# A minibinder against a Flavobacteriaceae ricin B lectin domain-containing protein

Target sequence: MKTTNLIIKAFNDTNYCWEAFPSTKNEEIAMNTYDPENQDQKWTIIDSKITINTKNQGAKVAESYPNNNRLETSNNHPNDVDQVFNFQHVKGQDSNVYFISCNTKNQGLLYVYGNSKNHQGIGLREYNHSDTELYWVIE

Starting binder sequence: MKKYRFTKKSADGETKKEFDTYEEAYAYAKKVVPPDPDIDFPPEEHKLPETTIYQYDENGNPVTYSIKKLD

Folding the sequences together gives this model.
Amino acid sequence: MKTTNLIIKAFNDTNYCWEAFPSTKNEEIAMNTYDPENQDQKWTIIDSKITINTKNQGAKVAESYPNNNRLETSNNHPNDVDQVFNFQHVKGQDSNVYFISCNTKNQGLLYVYGNSKNHQGIGLREYNHSDTELYWVIE
Amino acid sequence: MKKYRFTKKSADGETKKEFDTYEEAYAYAKKVVPPDPDIDFPPEEHKLPETTIYQYDENGNPVTYSIKKLD
């Protein structure tokens, strides 16, 4: 089973997935239309870290920035809890549908959501079992 | 050679059990892990190398359950 080249798609619209640096900020992780040739949409999960080999900035990891309500790519820091993510299967959904969460340093447990209205924003919010913006299809 | 490991971590320590197939690990987890309304282990094998369920015991202490694919 592969753990590399994973695509993290929005459950509410699987045409959109995570991308490093998708539009206006070199550091932000946001959603963009799925492109199978785009290296900046291909993630690897290792040791609870969400890693990527970016096209222009090399190896990075995802990091939670709760004060800014976003995820960013960062250099790997082994002891940074904001870079450690939990993956929990959403009961009743296909086996590839997950919640993605982080026990953030300063704001506790938060869940990654994708903005289903603009199809671009990725942020962090408190758990809500009915909120399908918290569901991610990992392929 | 076992390919999957179920792990329980609790206040009482850590236990591990290994299986040849994902289906066996999943079936074992269904017997051992208390039901949760929102999360479970994936019913079919998928690409993630490890999945975890986070719960709490009667005293409020954390309990984690995981299934990990062994290389």

The target was a ricin B lectin domain-containing protein from Flavobacteriaceae, or possibly one domain of it. The site centred on a target strand running from N86 to V90, together with nearby Y98 and F99, the loop residues K91 and S95, and residues near both ends of the chain. The 71-residue binder met it mainly through a long loop, D36 to P49, and its own third strand. All structures and binding effects here were model predictions, and experiments might show something different.

## The binder loop along target H89, K91 and Y98

Step 1 introduced D38E and D40L into the starting binder. D38 had shared a backbone hydrogen bond with target K91 and bonded to target Y127, while D40 had bonded to target H89 and rested against K91. The variant ranked far lower and was dropped. The model could not place it reliably. Lengthening one acid or losing the other's polar group may have spoiled the fit, but the two effects could not be separated.

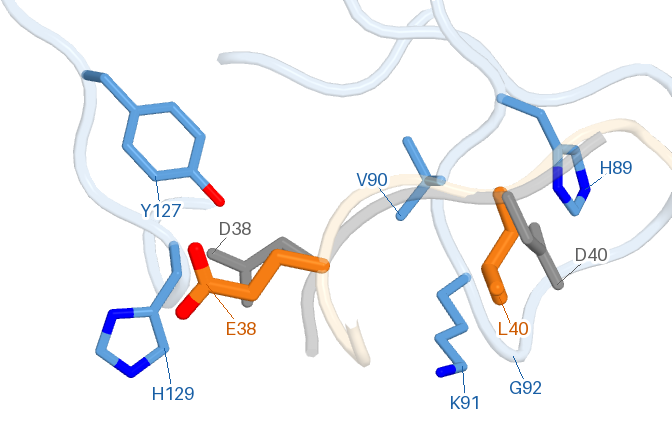
Binder substitutions D38E and D40L are overlaid on the earlier pose near target H89, K91 and Y127, with old side chains in gray, new ones in orange and target residues in blue. These views use one predicted model apiece and draw its polar contacts as dashes; the text counts only contacts that most of the models share.

Step 2 combined D40E, H46K and K47H. Besides D40's bond to target H89, this involved H46, which had hydrogen-bonded to target Y98, and K47, which had lain against target L6 and E139. The set was predicted to impair binding severely. No dependable complex emerged, so there were no contacts to explain why.

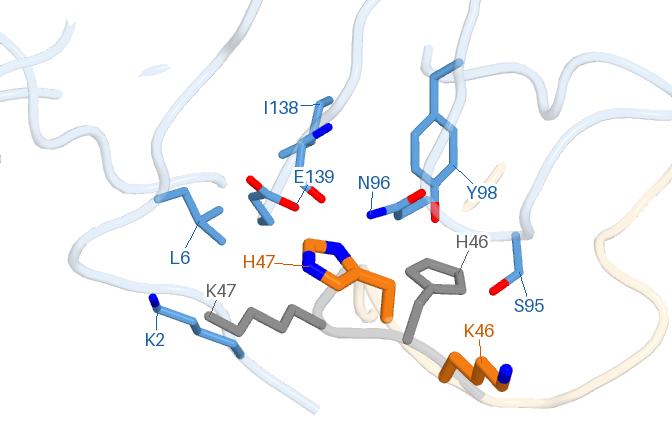
Binder K47H and H46K are shown with target L6, Y98 and E139.

In step 3 the substitutions were D38I, E44H and T52H. D38 had engaged target K91 and Y127, the backbone of E44 had bonded to target S95, and T52 had only grazed target F87 and Q88. This design ranked much worse. H44 kept its backbone bond, and H52 gained bonds to the F87 backbone and contact with target N86. I38 still touched Y127 but could not hydrogen-bond to it, and binder D40 lost its bond to target H89. Those polar losses may have outweighed the gains.

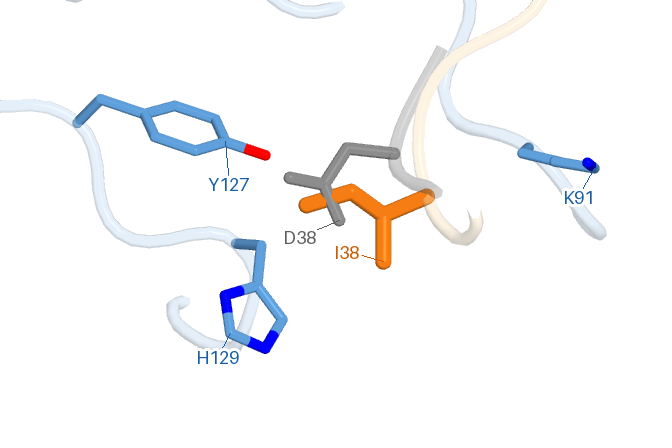
Binder D38I is shown beside target K91, Y127 and H129.

Step 4, still from the starting design, made D40N, P42L and Y54Q. D40 had bonded to target H89, P42 had nestled among target H89, S95 and Y98, and Y54 had hydrogen-bonded to target N86 and Q88. By the model, the result was far less likely to bind. Its position on the target was uncertain, and any of these changes could have been responsible.

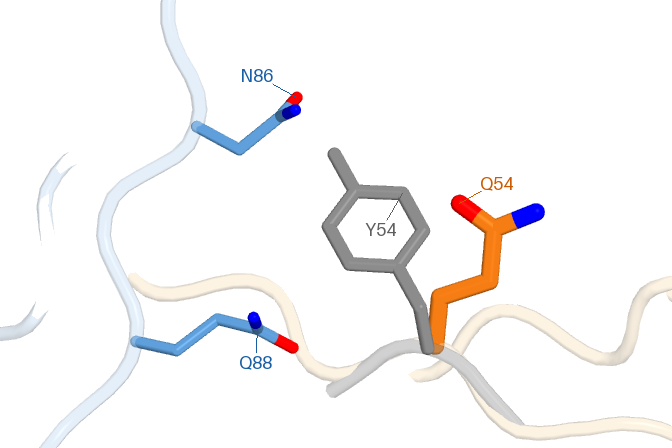
Binder Y54Q is overlaid on the earlier pose next to target N86 and Q88.

## Where the binder loop joins the third strand

Step 5 brought in H46T, T52Q and I53V. H46 had bonded to and leaned on target Y98, whereas T52 had skimmed target F87 and Q88, and I53 only Q88. The variant ranked higher and became the working design. T46 kept a bond to Y98 and reached target S95, while V53 stayed marginal. Q52 lay against target N86 and bonded to the F87 backbone, and binder D40 added a main-chain bond with target H89. Better backbone pairing along the target strand was a plausible reason, although H52 had made the same contacts as Q52 in step 3, so those alone were not enough.

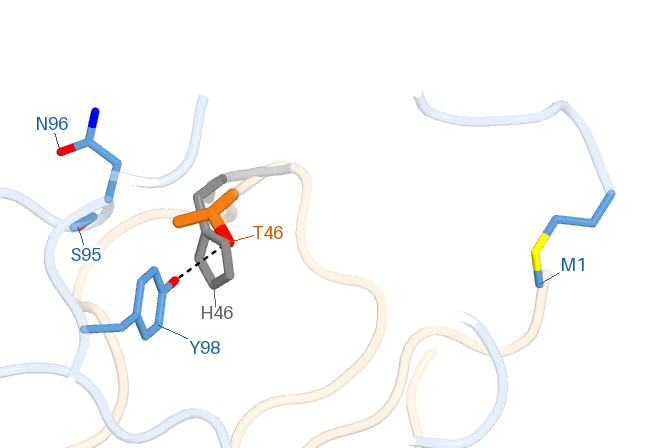
Binder H46T is shown with target S95, N96 and Y98.

Step 6 paired D36S with Q52G. D36 had bonded to target K91 through its backbone, and Q52 had engaged target N86 and F87. The pair was predicted to improve binding and was carried forward. S36 and G52 preserved the main-chain bonds, while the glutamine's side-chain contacts vanished. That suggested the backbone mattered most at position 52, but the contacts did not explain the gain.

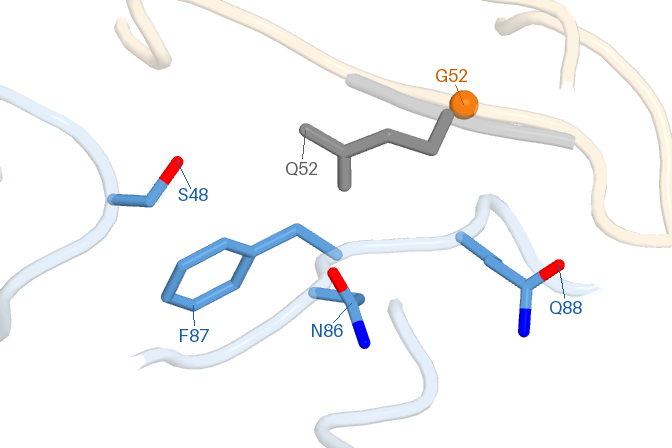
Binder Q52G is shown against target N86, F87 and Q88.

Step 7 tried I39T and P43G. I39 had sat against target Q88 and F99, and P43 had been in faint contact with target H89 and S95. The variant was far inferior by the score. T39 kept the same neighbours, and G43 made no lasting contact. Binder E44 lost its backbone bond to S95, and Y54 gained contact with target L109 but lost its packing against target N86 and its backbone bond to Q88. A polar threonine may have suited the F99 ring poorly, or glycine may have loosened the loop.

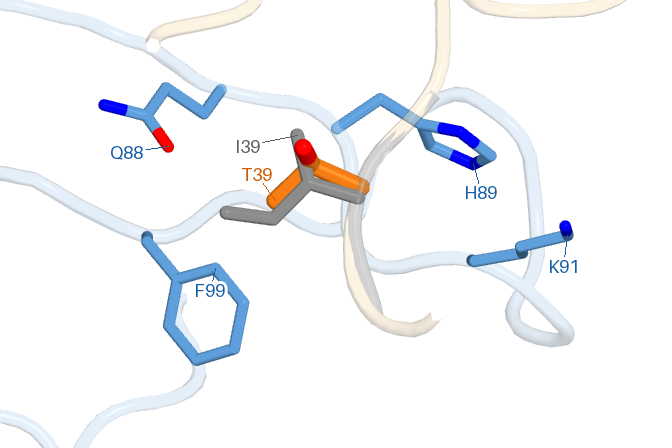
Binder I39T is shown among target Q88, H89, K91 and F99.

P42G, L48T and E50V made up step 8. P42 had touched target H89 and S95, L48 had fitted against target F87, Y98 and I138, and E50 had brushed target S48 and F87. This design ranked far below the working design, and no trustworthy pose was found. Putting a smaller, polar residue on that hydrophobic patch was one likely cost, and losing the proline's stiffness was another.

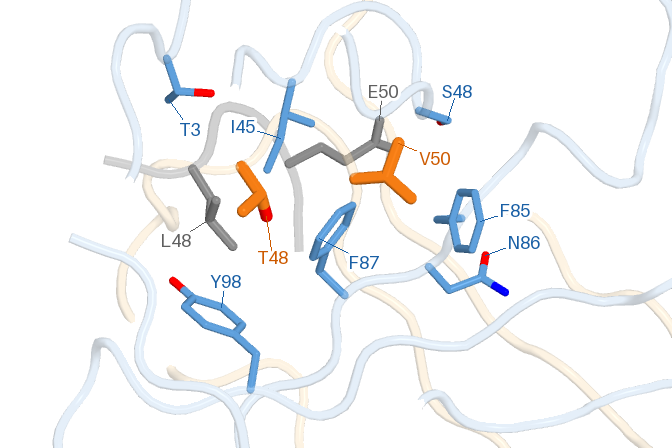
Binder L48T and E50V are shown near target I45, S48, F87 and Y98.

## The third strand beside target N86, Q88 and L109

Step 9 made V53T, Y56K and D71N, at positions that had only glancing contact with target Q88, L109 and M1, respectively. The model judged binding much less likely. T53 remained peripheral, and K56 and N71 had no steady partners. Elsewhere, binder D40 lost its side-chain bond to target H89, and Y54 lost its packing against target N86 and its backbone bond to Q88. The effect therefore seemed indirect, perhaps a shift in how the strand sat.

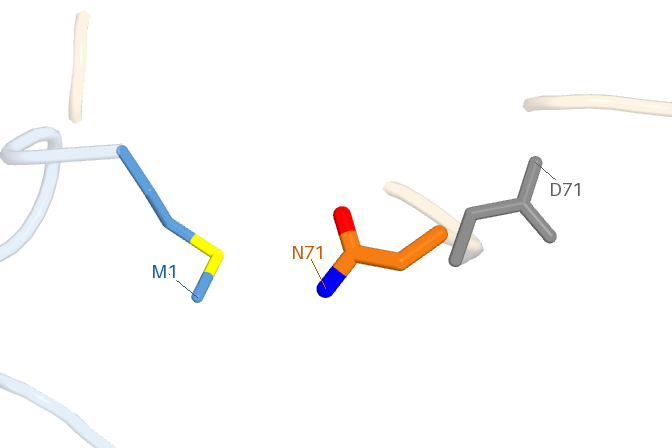
Binder D71N is shown with target M1.

Step 10 introduced E44K, G52Q and Y54L. E44 and G52 had made backbone bonds to target S95 and F87, and Y54 had lain across target N86 and Q88, bonding to both. The variant ranked better and took over as the working design. K44 kept the S95 bond, and Q52 recovered its earlier contacts. L54 gave up the hydrogen bond to N86 but touched N86, Q88 and target L109 while keeping its backbone bond. Leucine may have fitted this partly nonpolar spot more neatly, though no variant isolated it.

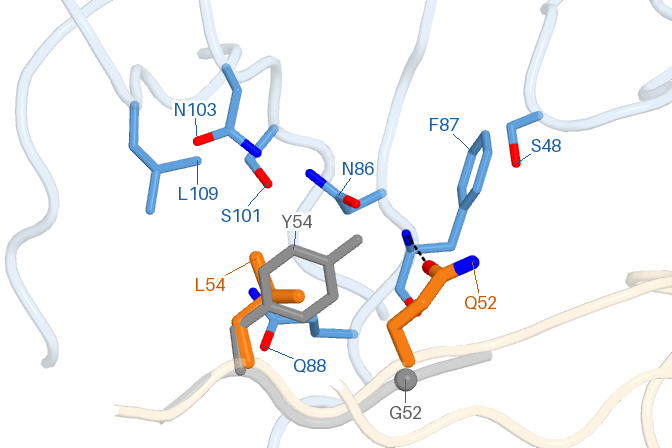
Binder Y54L and G52Q are shown with target N86, F87, Q88 and L109.

Step 11 applied T46H, Q52R and L54Y. T46 had contacted target S95 and Y98, Q52 target N86 and F87, and L54 target N86, Q88 and L109. A large impairment of binding was predicted, and the complex could not be modelled with confidence. Because H46 and Y54 had both been accommodated before, the long, charged R52 was the natural suspect, although the combination could also have been at fault.

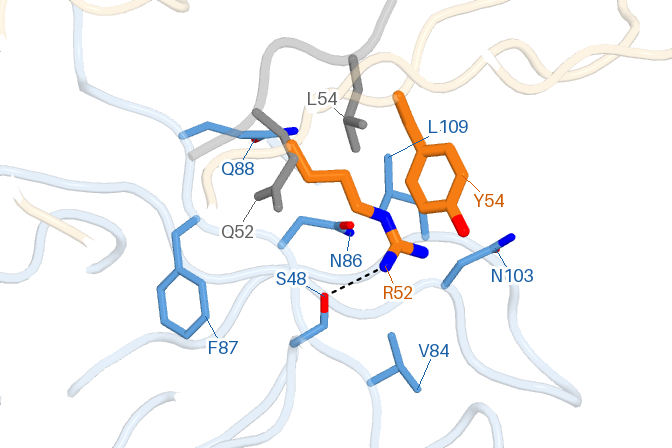
Binder Q52R and L54Y are shown near target N86, F87, Q88 and L109.

## The loop between target H89 and E139

Step 12 consisted of T46S and K47L. T46 had touched target S95 and bonded to Y98, while K47 had rested on target L6 and E139 and made a backbone bond to target T3. The variant ranked much lower. S46 retained only the Y98 bond and L47 only the E139 contact. Binder Q52 moved its side-chain bond from target F87 to N86, and L54 lost its N86 contact and its backbone bond to target Q88. Threonine's methyl group and lysine's positive charge near E139 may both have helped seat the loop.

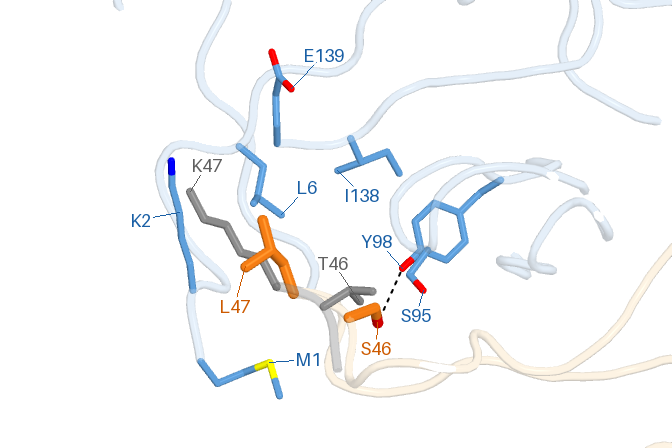
Binder K47L and T46S are shown with target L6, S95, Y98 and E139.

In step 13 the binder received F41M and P43A. Both old residues had lightly touched target H89, and P43 also target S95. By the score, this was a far inferior design. M41 stayed marginal and A43 gained a backbone bond to S95, but Q52 lost its side-chain bond to target F87, and L54 suffered the same losses as in step 12. The aromatic ring or the proline may have been shaping the loop from within the binder.

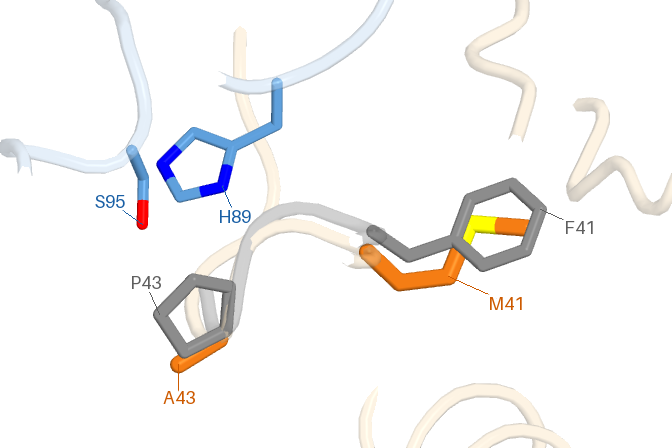
Binder P43A and F41M are shown beside target H89 and S95.

Step 14 joined K47M, T51A and Q52E. K47 had met target T3, L6 and E139, T51 had pressed against target Y98, and Q52 had engaged target N86 and F87. The design ranked far worse. M47 stayed on L6 and E139 without the T3 bond, A51 lost Y98, and E52 hardly reached the target. Binder L54 again lost its backbone bond to target Q88. Weakened pairing along the strand was a likely explanation, without a single clear culprit.

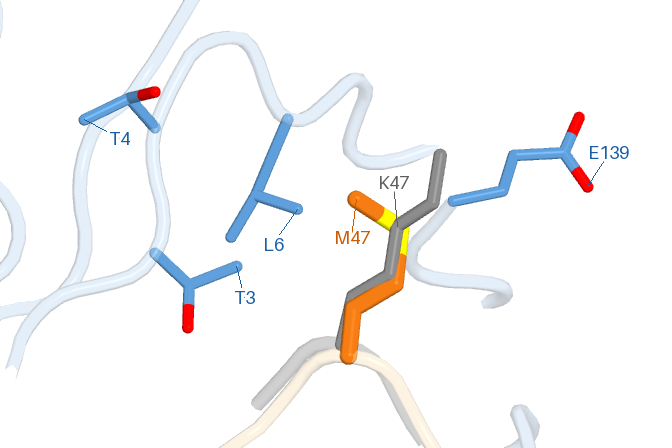
Binder K47M is shown with target T3, L6 and E139.

Step 15 tested F41H and L70Y. F41 had only grazed target H89, and L70 had made no persistent target contact. The variant was much less likely to bind, by the model, and had no reliable placement. Interface contacts offered no explanation, so a change in the binder's own structure was possible.

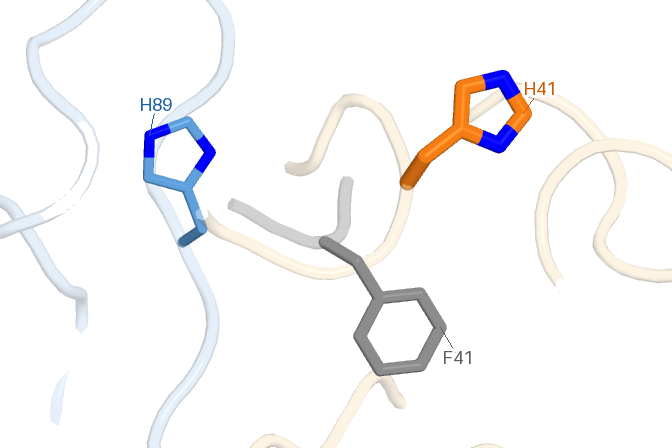
Binder F41H is overlaid on the earlier pose beside target H89.

Step 16 made S36D, F41K and L70I. S36 had bonded to target K91 through its backbone, F41 had lain at the fringe of target H89, and L70 had no steady partner on the target. The design ranked far lower, and its pose was unresolved. Since D36 had been accommodated earlier, suspicion fell on the other substitutions. Every replacement of F41 had accompanied a large drop, consistent with a structural role, but none had been made alone.

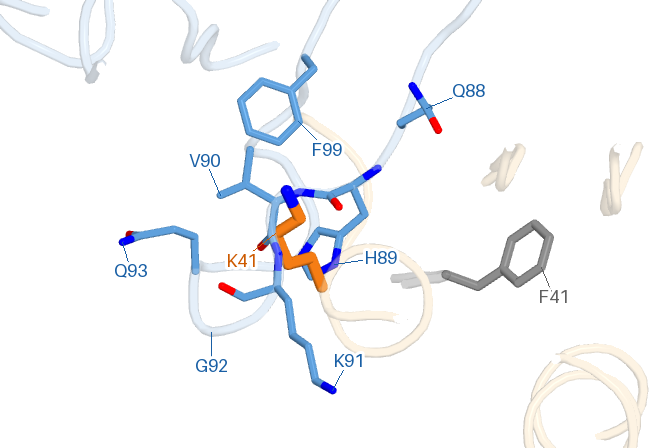
Binder F41K is overlaid on the earlier pose near target H89, V90 and K91.

## The interface as a whole

The best design was the one from step 10, which ranked far higher than the start. It carried D36S, E44K, H46T, T52Q, I53V and Y54L.

Final binder sequence: MKKYRFTKKSADGETKKEFDTYEEAYAYAKKVVPPSPDIDFPPKETKLPETQVLQYDENGNPVTYSIKKLD

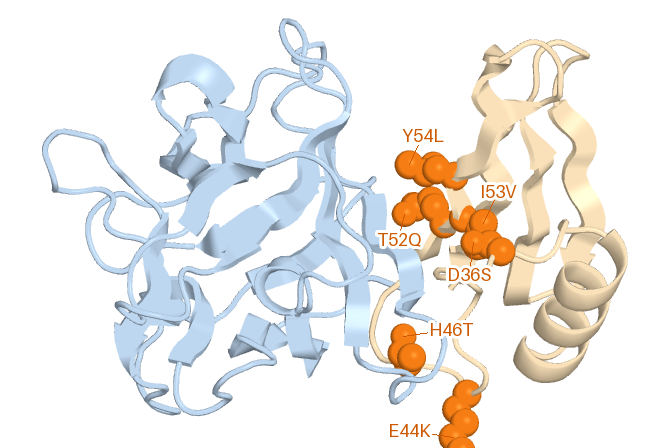
The whole final complex is shown with the target in pale blue, the binder in pale orange and side chains that differ from the start as orange spheres.

The predictions favored a binder whose backbone followed the target strand, with positions 38, 40, 52 and 54 hydrogen-bonding to target K91, H89, F87 and Q88, respectively. Loss of the bond at position 54 recurred in low-ranking designs, even when the substitutions lay elsewhere. Positions 36 and 44 also bonded through the backbone and accepted more than one side chain, and position 52 accommodated glutamine or glycine.

Among side chains, the predictions favored short acids at binder positions 38 and 40 for target Y127 and H89, threonines at 46 and 51 beside target Y98, and lysine at 47 near target E139. Nonpolar residues completed the interface: I39 on target F99, L48 on target F87, Y98 and I138, and L54 beside target L109.

Because substitutions always came in groups, each preference remained an inference. With that caveat, the predictions argued against making positions 39 or 48 polar, placing a charge at 52, or replacing F41, P42 and P43, which may have held the loop in shape.